Q: The target is a PqqD family protein from the Terrabacteria group: MKISKEFMLREIAGEYIVVPTGQAVFRFMGLITVNEVGAFLWETLQNQACTEQQLTNLVCEMYQVEEKVARQDVEEFVKALKEREILE

The starting design is a 72-residue minibinder: GEVVVLKSIPKEEFASMSEEEREKFLKEVVQSEDFKEARRRYKSKEPLPGIQSDEKEKEDENMLVFAVSLPN

This is the structural model for those sequences.
Amino acid sequence: MKISKEFMLREIAGEYIVVPTGQAVFRFMGLITVNEVGAFLWETLQNQACTEQQLTNLVCEMYQVEEKVARQDVEEFVKALKEREILE
Amino acid sequence: GEVVVLKSIPKEEFASMSEEEREKFLKEVVQSEDFKEARRRYKSKEPLPGIQSDEKEKEDENMLVFAVSLPN
């Protein structure tokens, strides 16, 4: 899975904001923000295709959390992106 | 949750903005007092990564609505 080129992440006034571009503007239906770790996952998926397990491993390595917790958060992150048609 | 509308803008107007205009607009959204209050409630309770999801407002086909959902 990989993030669509029609979306960008911007840091604005201390917030990480998902910004639609091109045709996604006409599909985009509200404000989407991510926290710091969500921004890390976004940048990773914007630059390369990853599986949920690969993302879970990265979170565990970077933030020293249990795999069960990381997996749950990654699953929620991926689900939210899929619901908004952000993932390719 | 309670939905608070921060700003709205015609979709065509937002799509035609330059990058600089879009960032200025979004900066006004995130610096609003309503957004700051919402951030305080959500950020203090979210220990790990996630998307701060908005509940979808009733659709206005021409308007892009920037809103936040507050916990009850």

How does it sit on the target?

A: The binder's first two helices cover a patch that includes target I12, V19, V25 and F26, and its third helix offers R39 to target E15. Binder strand 2 pairs with the backbone of target T33, while strand 3 rests against target F28 and L31. All structures and binding outcomes here are computed estimates, not measurements.

Q: Is it true that K11R+G50F in the binder would leave binding unaffected?

A: No, predicted binding rises, and this candidate becomes the current lead. In helix 1, K11 hydrogen-bonds to the backbone of target F26. Arginine still lies against F26 but bonds to the backbone at both V25 and F28. In the binder's loop, G50 only grazes the target, whereas F50 forms backbone hydrogen bonds with target N35. Binder V65 also pairs with target G30. The substitutions come together, so neither can take sole credit.

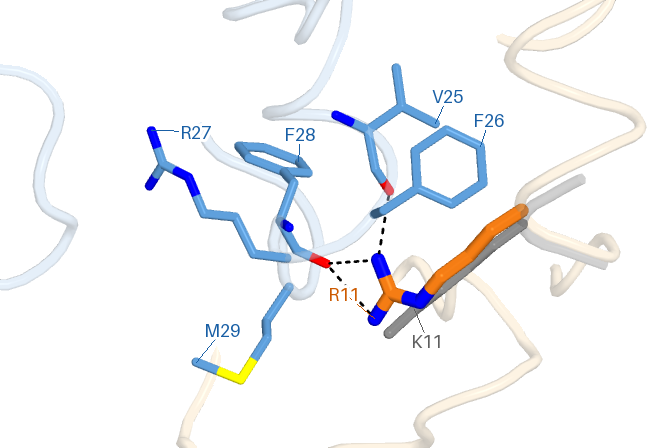
K11R is shown with target V25, F26 and F28, with the old side chain gray, the new one orange and target residues blue. Throughout, dashed lines are the polar contacts of just the one model drawn; the text goes by what most predictions agree on, which may be fewer bonds.

Q: Does R11F+P47H strengthen or weaken the complex?

A: It weakens the modelled complex. F11 still touches target F26, but its ring cannot donate arginine's hydrogen bonds, and neighboring helix 1 contacts disappear. Loop residue 47 trades target N35 and D73 for Y63. Either substitution could be responsible.

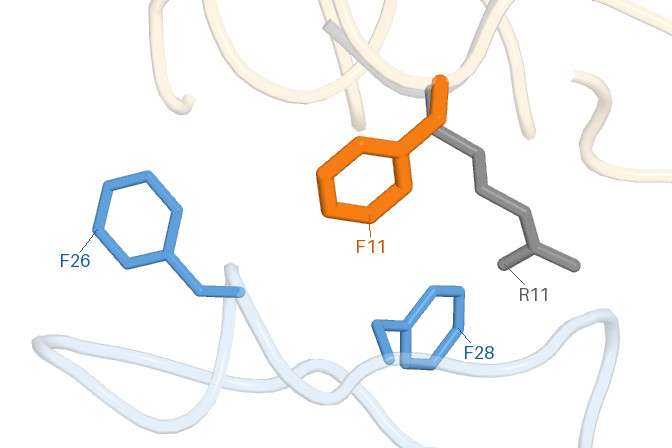
R11F is shown near target F26 and F28, with the old binder laid onto the new pose.

Q: I need a binder at least as good as the current lead. Does F14T clear that bar?

A: No, it is predicted to fall short. F14 reaches from helix 1 to target V19, P20 and V25, while threonine only brushes V25. Binder E12 and A15 lose contacts too. A small polar side chain probably cannot cover this hydrophobic patch.

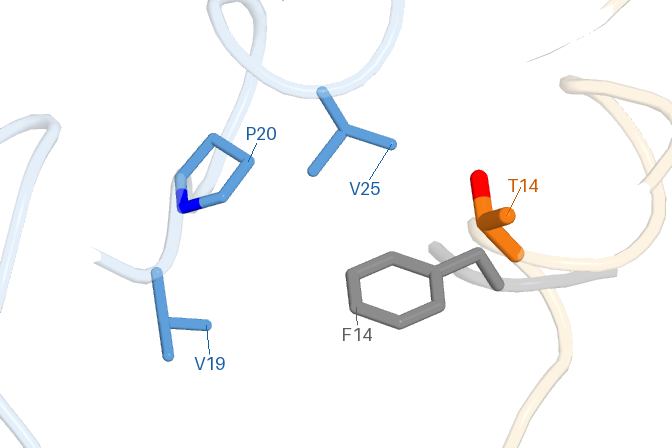
F14T is shown with target V19, P20 and V25.

Q: Good or bad for binding: V30F+A67E?

A: Bad, by prediction. V30 in helix 2 sits against target E15 and I17. Phenylalanine meets I17 and L31 instead, the pose shifts, and binder F35 loses target L31. Position 67 in strand 3 is marginal before and after. The ring may crowd the interface, though its effect cannot be separated from the glutamate's.

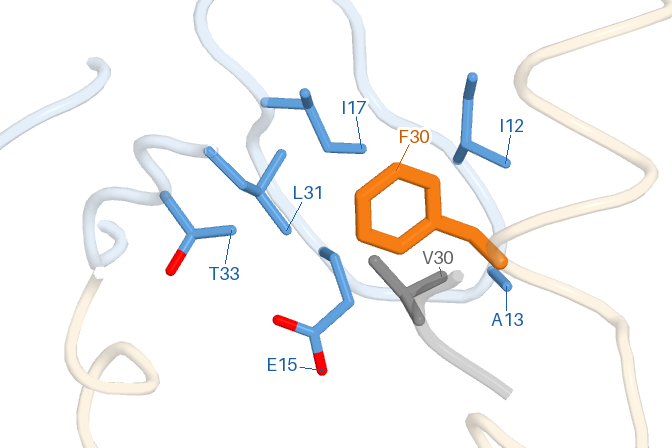
V30F is shown with target E15, I17 and L31.

Q: So if I introduce V30R, does binding go down?

A: Yes, predicted binding drops. Arginine leaves valine's place on target E15 and I17 for E11 and I12. The pose shifts again, and despite some new contacts, binder F14 loses target P20. Both larger replacements accompany a shifted pose, suggesting that this site suits a compact side chain.

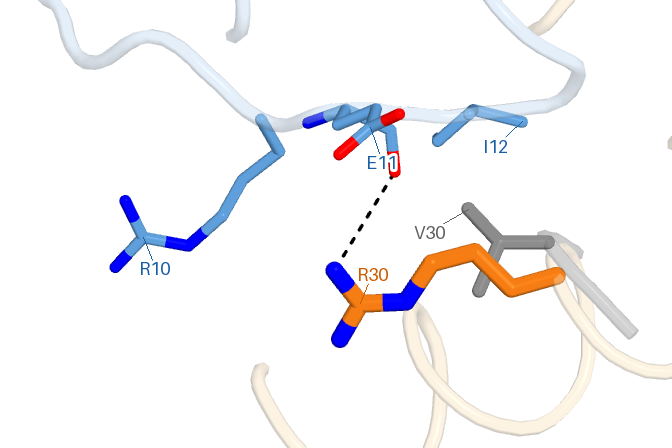
V30R is shown near target R10, E11 and I12, with the old binder laid onto the new pose.

Q: In the computational model, does I51L tighten or loosen the complex?

A: Neither; modelled binding is about the same, so the current lead stays. I51 in strand 2 nestles against target I32, V34 and F77, whereas leucine only skims G30. Binder F50 gains contact with target R84, but the contacts do not clearly explain why the loss costs so little.

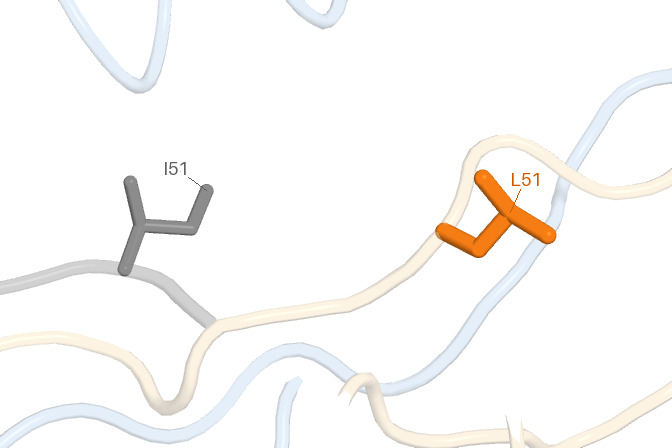
I51L is shown with the old binder laid onto the new pose and no target residue close enough to draw.

Q: Is it true that S53T would leave binding unaffected?

A: Yes, essentially unaffected in the prediction. S53 in strand 2 touches and hydrogen-bonds to target R84. Threonine keeps the hydroxyl and that bond, and also reaches target I32. Packing lost at binder E12 and R39 may offset the addition.

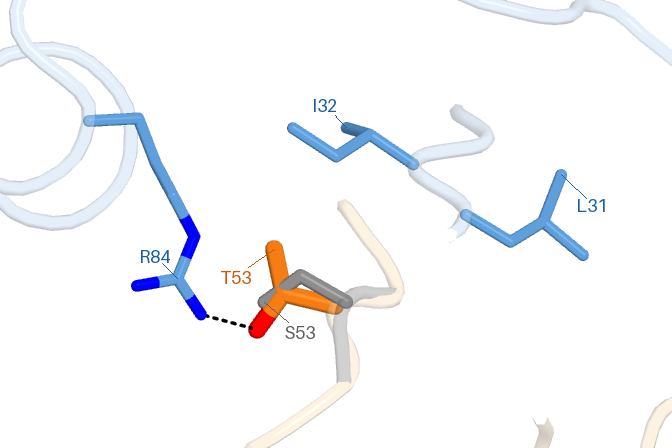
S53T is shown with target L31, I32 and R84.

Q: Does E23Q strengthen or weaken the complex?

A: It is predicted to do neither. Glutamine keeps this helix 2 position against target I12 but, lacking a charge, loses the salt bridge to target R10. Binder E19 forms one with R10 instead, which plausibly compensates.

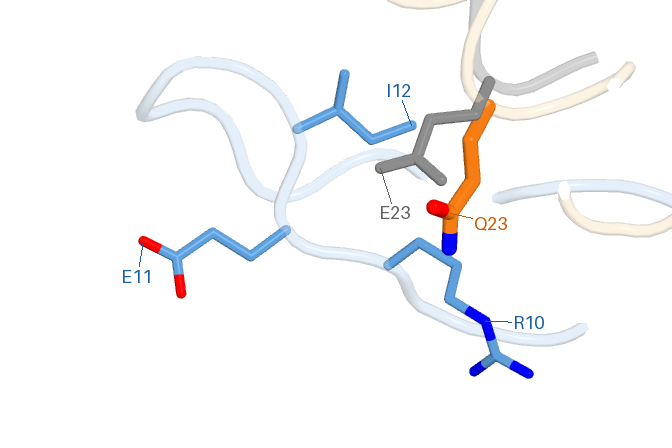
E23Q is shown with target R10, E11 and I12.

Q: I need to at least match the current lead. Does D54P manage that?

A: Yes, it matches it in predicted binding, without replacing it. D54 in strand 2 touches target G30 and hydrogen-bonds to its backbone, while proline makes no lasting contact. The aspartate's interaction therefore seems to bring little net benefit.

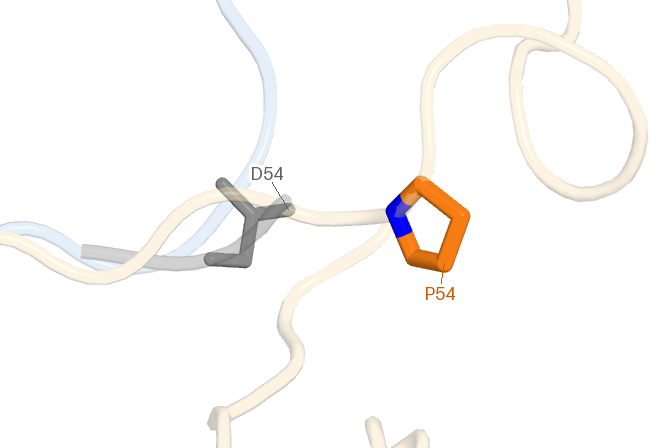
D54P is shown with the old binder laid onto the new pose and no target residue within drawing range.

Q: Good or bad for binding: P47K+P49R?

A: Neither, as modelled. Loop residue 47 keeps its backbone hydrogen bond to target N35 but leaves D73. P49 lies against target V37, L41, D73, V74 and F77, a mostly hydrophobic surface, while arginine merely grazes N35 and E76. The contacts do not explain this tolerance.

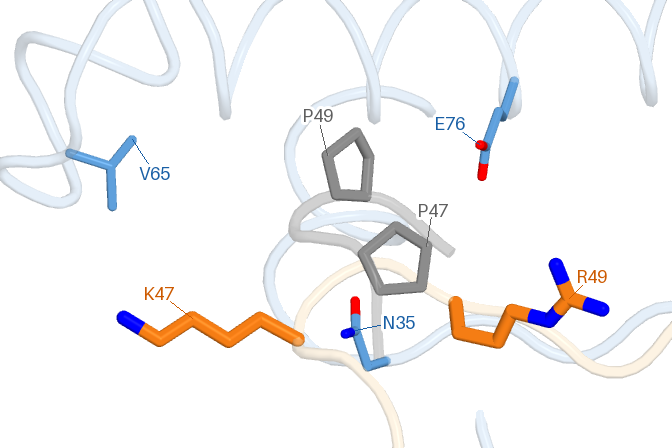
P47K+P49R is shown near target N35, V65 and E76, with the old binder laid onto the new pose.

Q: So if I introduce Q31V, does binding go down?

A: No, computed binding holds steady. Both side chains only just reach target A13 from helix 2. Although binder R39 and L48 each give up a contact, position 31 seems too peripheral for its polarity to matter much.

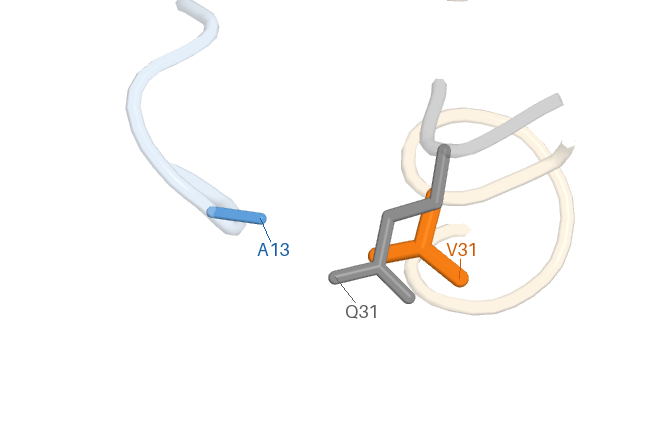
Q31V is shown with target A13.

Q: In the model, does F66G tighten or loosen the complex?

A: It loosens the modelled complex. F66 in strand 3 rests on target L31, which glycine scarcely reaches. Binder F35 also loses L31, and binder L64 loses target F28. The ring probably supports a hydrophobic cluster, so its removal costs more than its own contact.

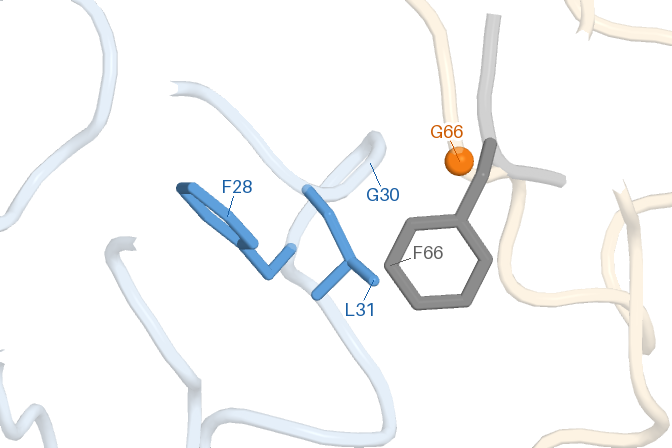
F66G is shown with target F28, G30 and L31.

Q: Is it true that F14I would leave binding unaffected?

A: No, binding is expected to drop. Like threonine, isoleucine gives up target V19 and P20 and keeps only a light touch on V25. Binder V65 also loses its pairing with target G30. Hydrophobicity alone appears insufficient here, and the reach and flat face of phenylalanine probably matter.

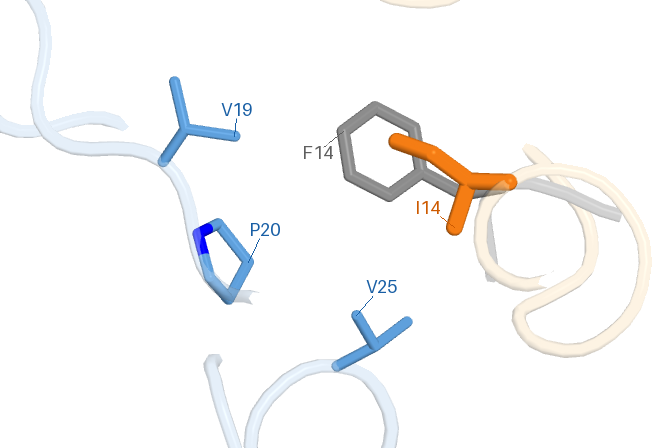
F14I is shown with target V19, P20 and V25.

Q: Does I51Y strengthen or weaken the complex?

A: Neither, in the prediction. Tyrosine exchanges isoleucine's packing against target I32, V34 and F77 for glancing contact with L31, I32 and T33. As with leucine, a seemingly snug fit is lost without a clear penalty, and the contacts do not say why.

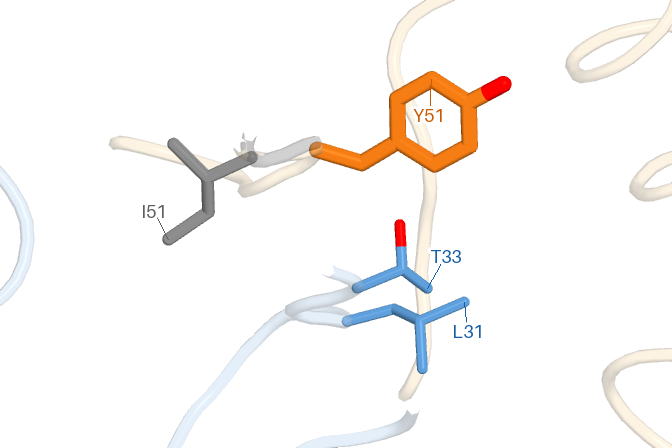
I51Y is shown near target L31 and T33, with the old binder laid onto the new pose.

Q: With the current lead as my bar, does R11W clear it?

A: No, its predicted binding falls short. Tryptophan leans on target V25 but loses arginine's hydrogen bonds to the V25 and F28 backbone. Binder E12, F14 and A15 shed contacts, as in the candidate containing R11F. This suggests that arginine's flexible, branched donor group helps seat helix 1 as neither aromatic residue can.

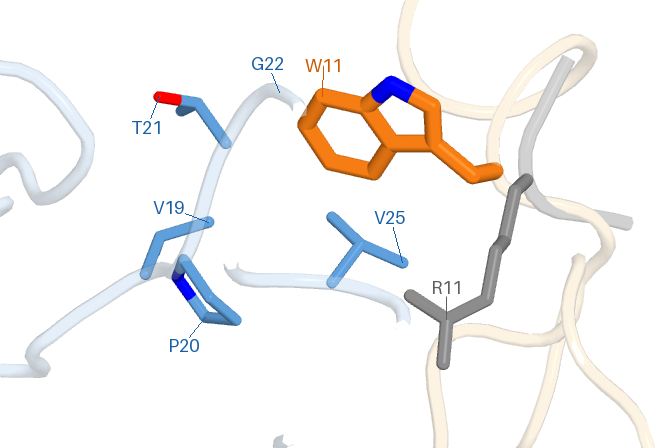
R11W is shown near target V19, P20 and V25, with the old binder laid onto the new pose.

Q: Good or bad for binding: D54S?

A: Good, by prediction, and it joins K11R+G50F in the current lead. Serine gives up the hydrogen bond to target G30 and only brushes M29, G30 and L31, while binder E19 gains a salt bridge to target R10. The local contacts do not explain the gain. Perhaps removing the charge helps, and proline cancels that benefit because it fits poorly in a strand.

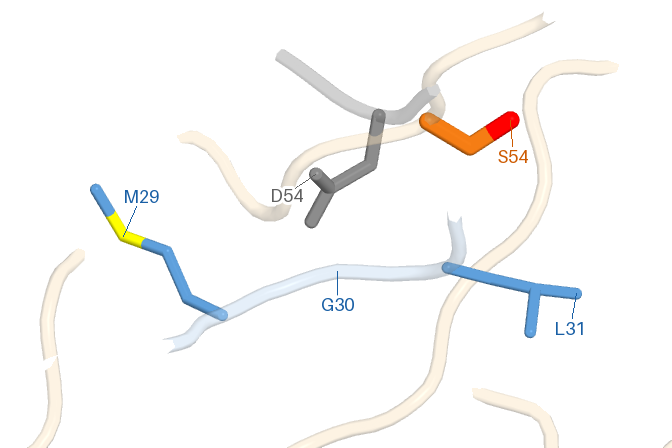
D54S is shown with target M29, G30 and L31.

Q: So if I introduce R39Y, does binding go down?

A: Yes, it drops in the model. R39 in helix 3 forms a salt bridge with target E15 and a hydrogen bond with T33. Uncharged tyrosine makes neither and hardly reaches E15, and binder S53 also loses its bond to target R84. Those missing polar links are the likely cause.

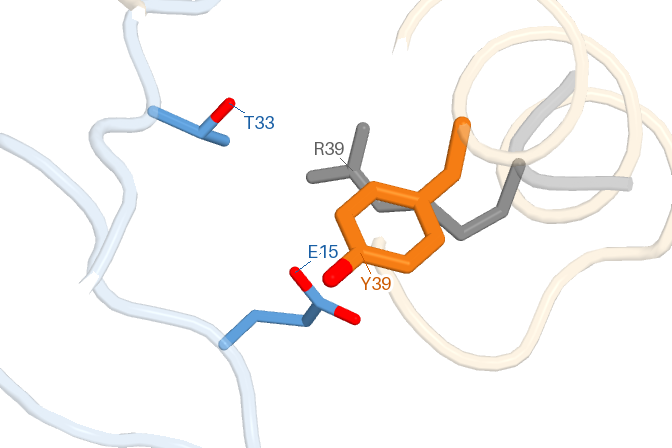
R39Y is shown with target E15 and T33.

Q: In the model, does S53I tighten or loosen the complex?

A: It tightens the modelled complex by a large margin and becomes the current lead. Isoleucine trades serine's hydrogen bond to target R84 for packing against both I32 and R84. Threonine reaches those residues too, without a gain, so the benefit probably comes from a larger, fully nonpolar side chain.

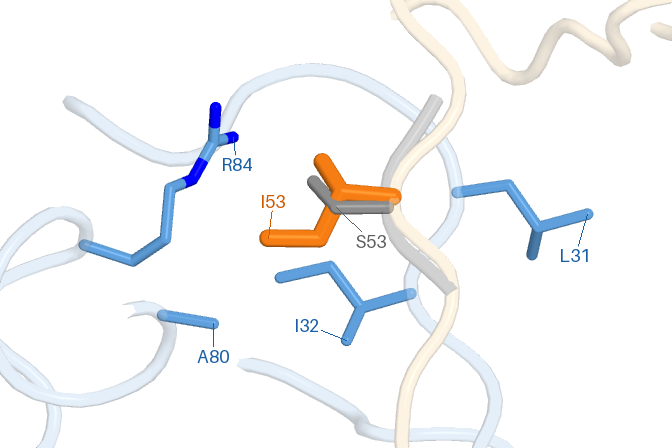
S53I is shown with target L31, I32, A80 and R84.

Q: Which design ranks best overall?

A: The one carrying K11R+G50F+S53I+D54S: GEVVVLKSIPREEFASMSEEEREKFLKEVVQSEDFKEARRRYKSKEPLPFIQISEKEKEDENMLVFAVSLPN

It is predicted to bind far better than the start, with a confidently modelled interface. Binder F50 now lies against target V37, L41, V59, D73 and F77. The backbones of binder F50, Q52, S54 and V65 pair with target N35, T33, L31 and G30, respectively.

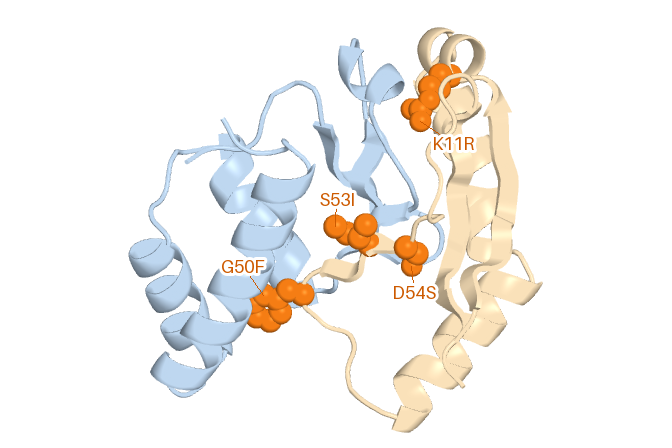
The final complex is shown with the target pale blue, the binder pale orange and the side chains that differ from the start as orange spheres.

Q: What does this target want from a binder?

A: The predictions favor backbone pairing along target G30 to N35, flanked by hydrophobic packing. On the binder, that goes with isoleucine at 53 against target I32 and R84, serine at 54, and phenylalanine at 66 on target L31. Phenylalanine at 50 fits well, though its own contribution is never isolated.

In the binder's helices, they favor arginine at 11 to bond with the target's backbone, phenylalanine at 14 to cover target V19, P20 and V25, compact valine at 30, and arginine at 39 opposite target E15. Binder positions 23, 31, 47, 49 and 51 each tolerate at least one substitution. The predictions argue against aromatic residues at 11 or 39, smaller side chains at 14 or 66, and added bulk at 30.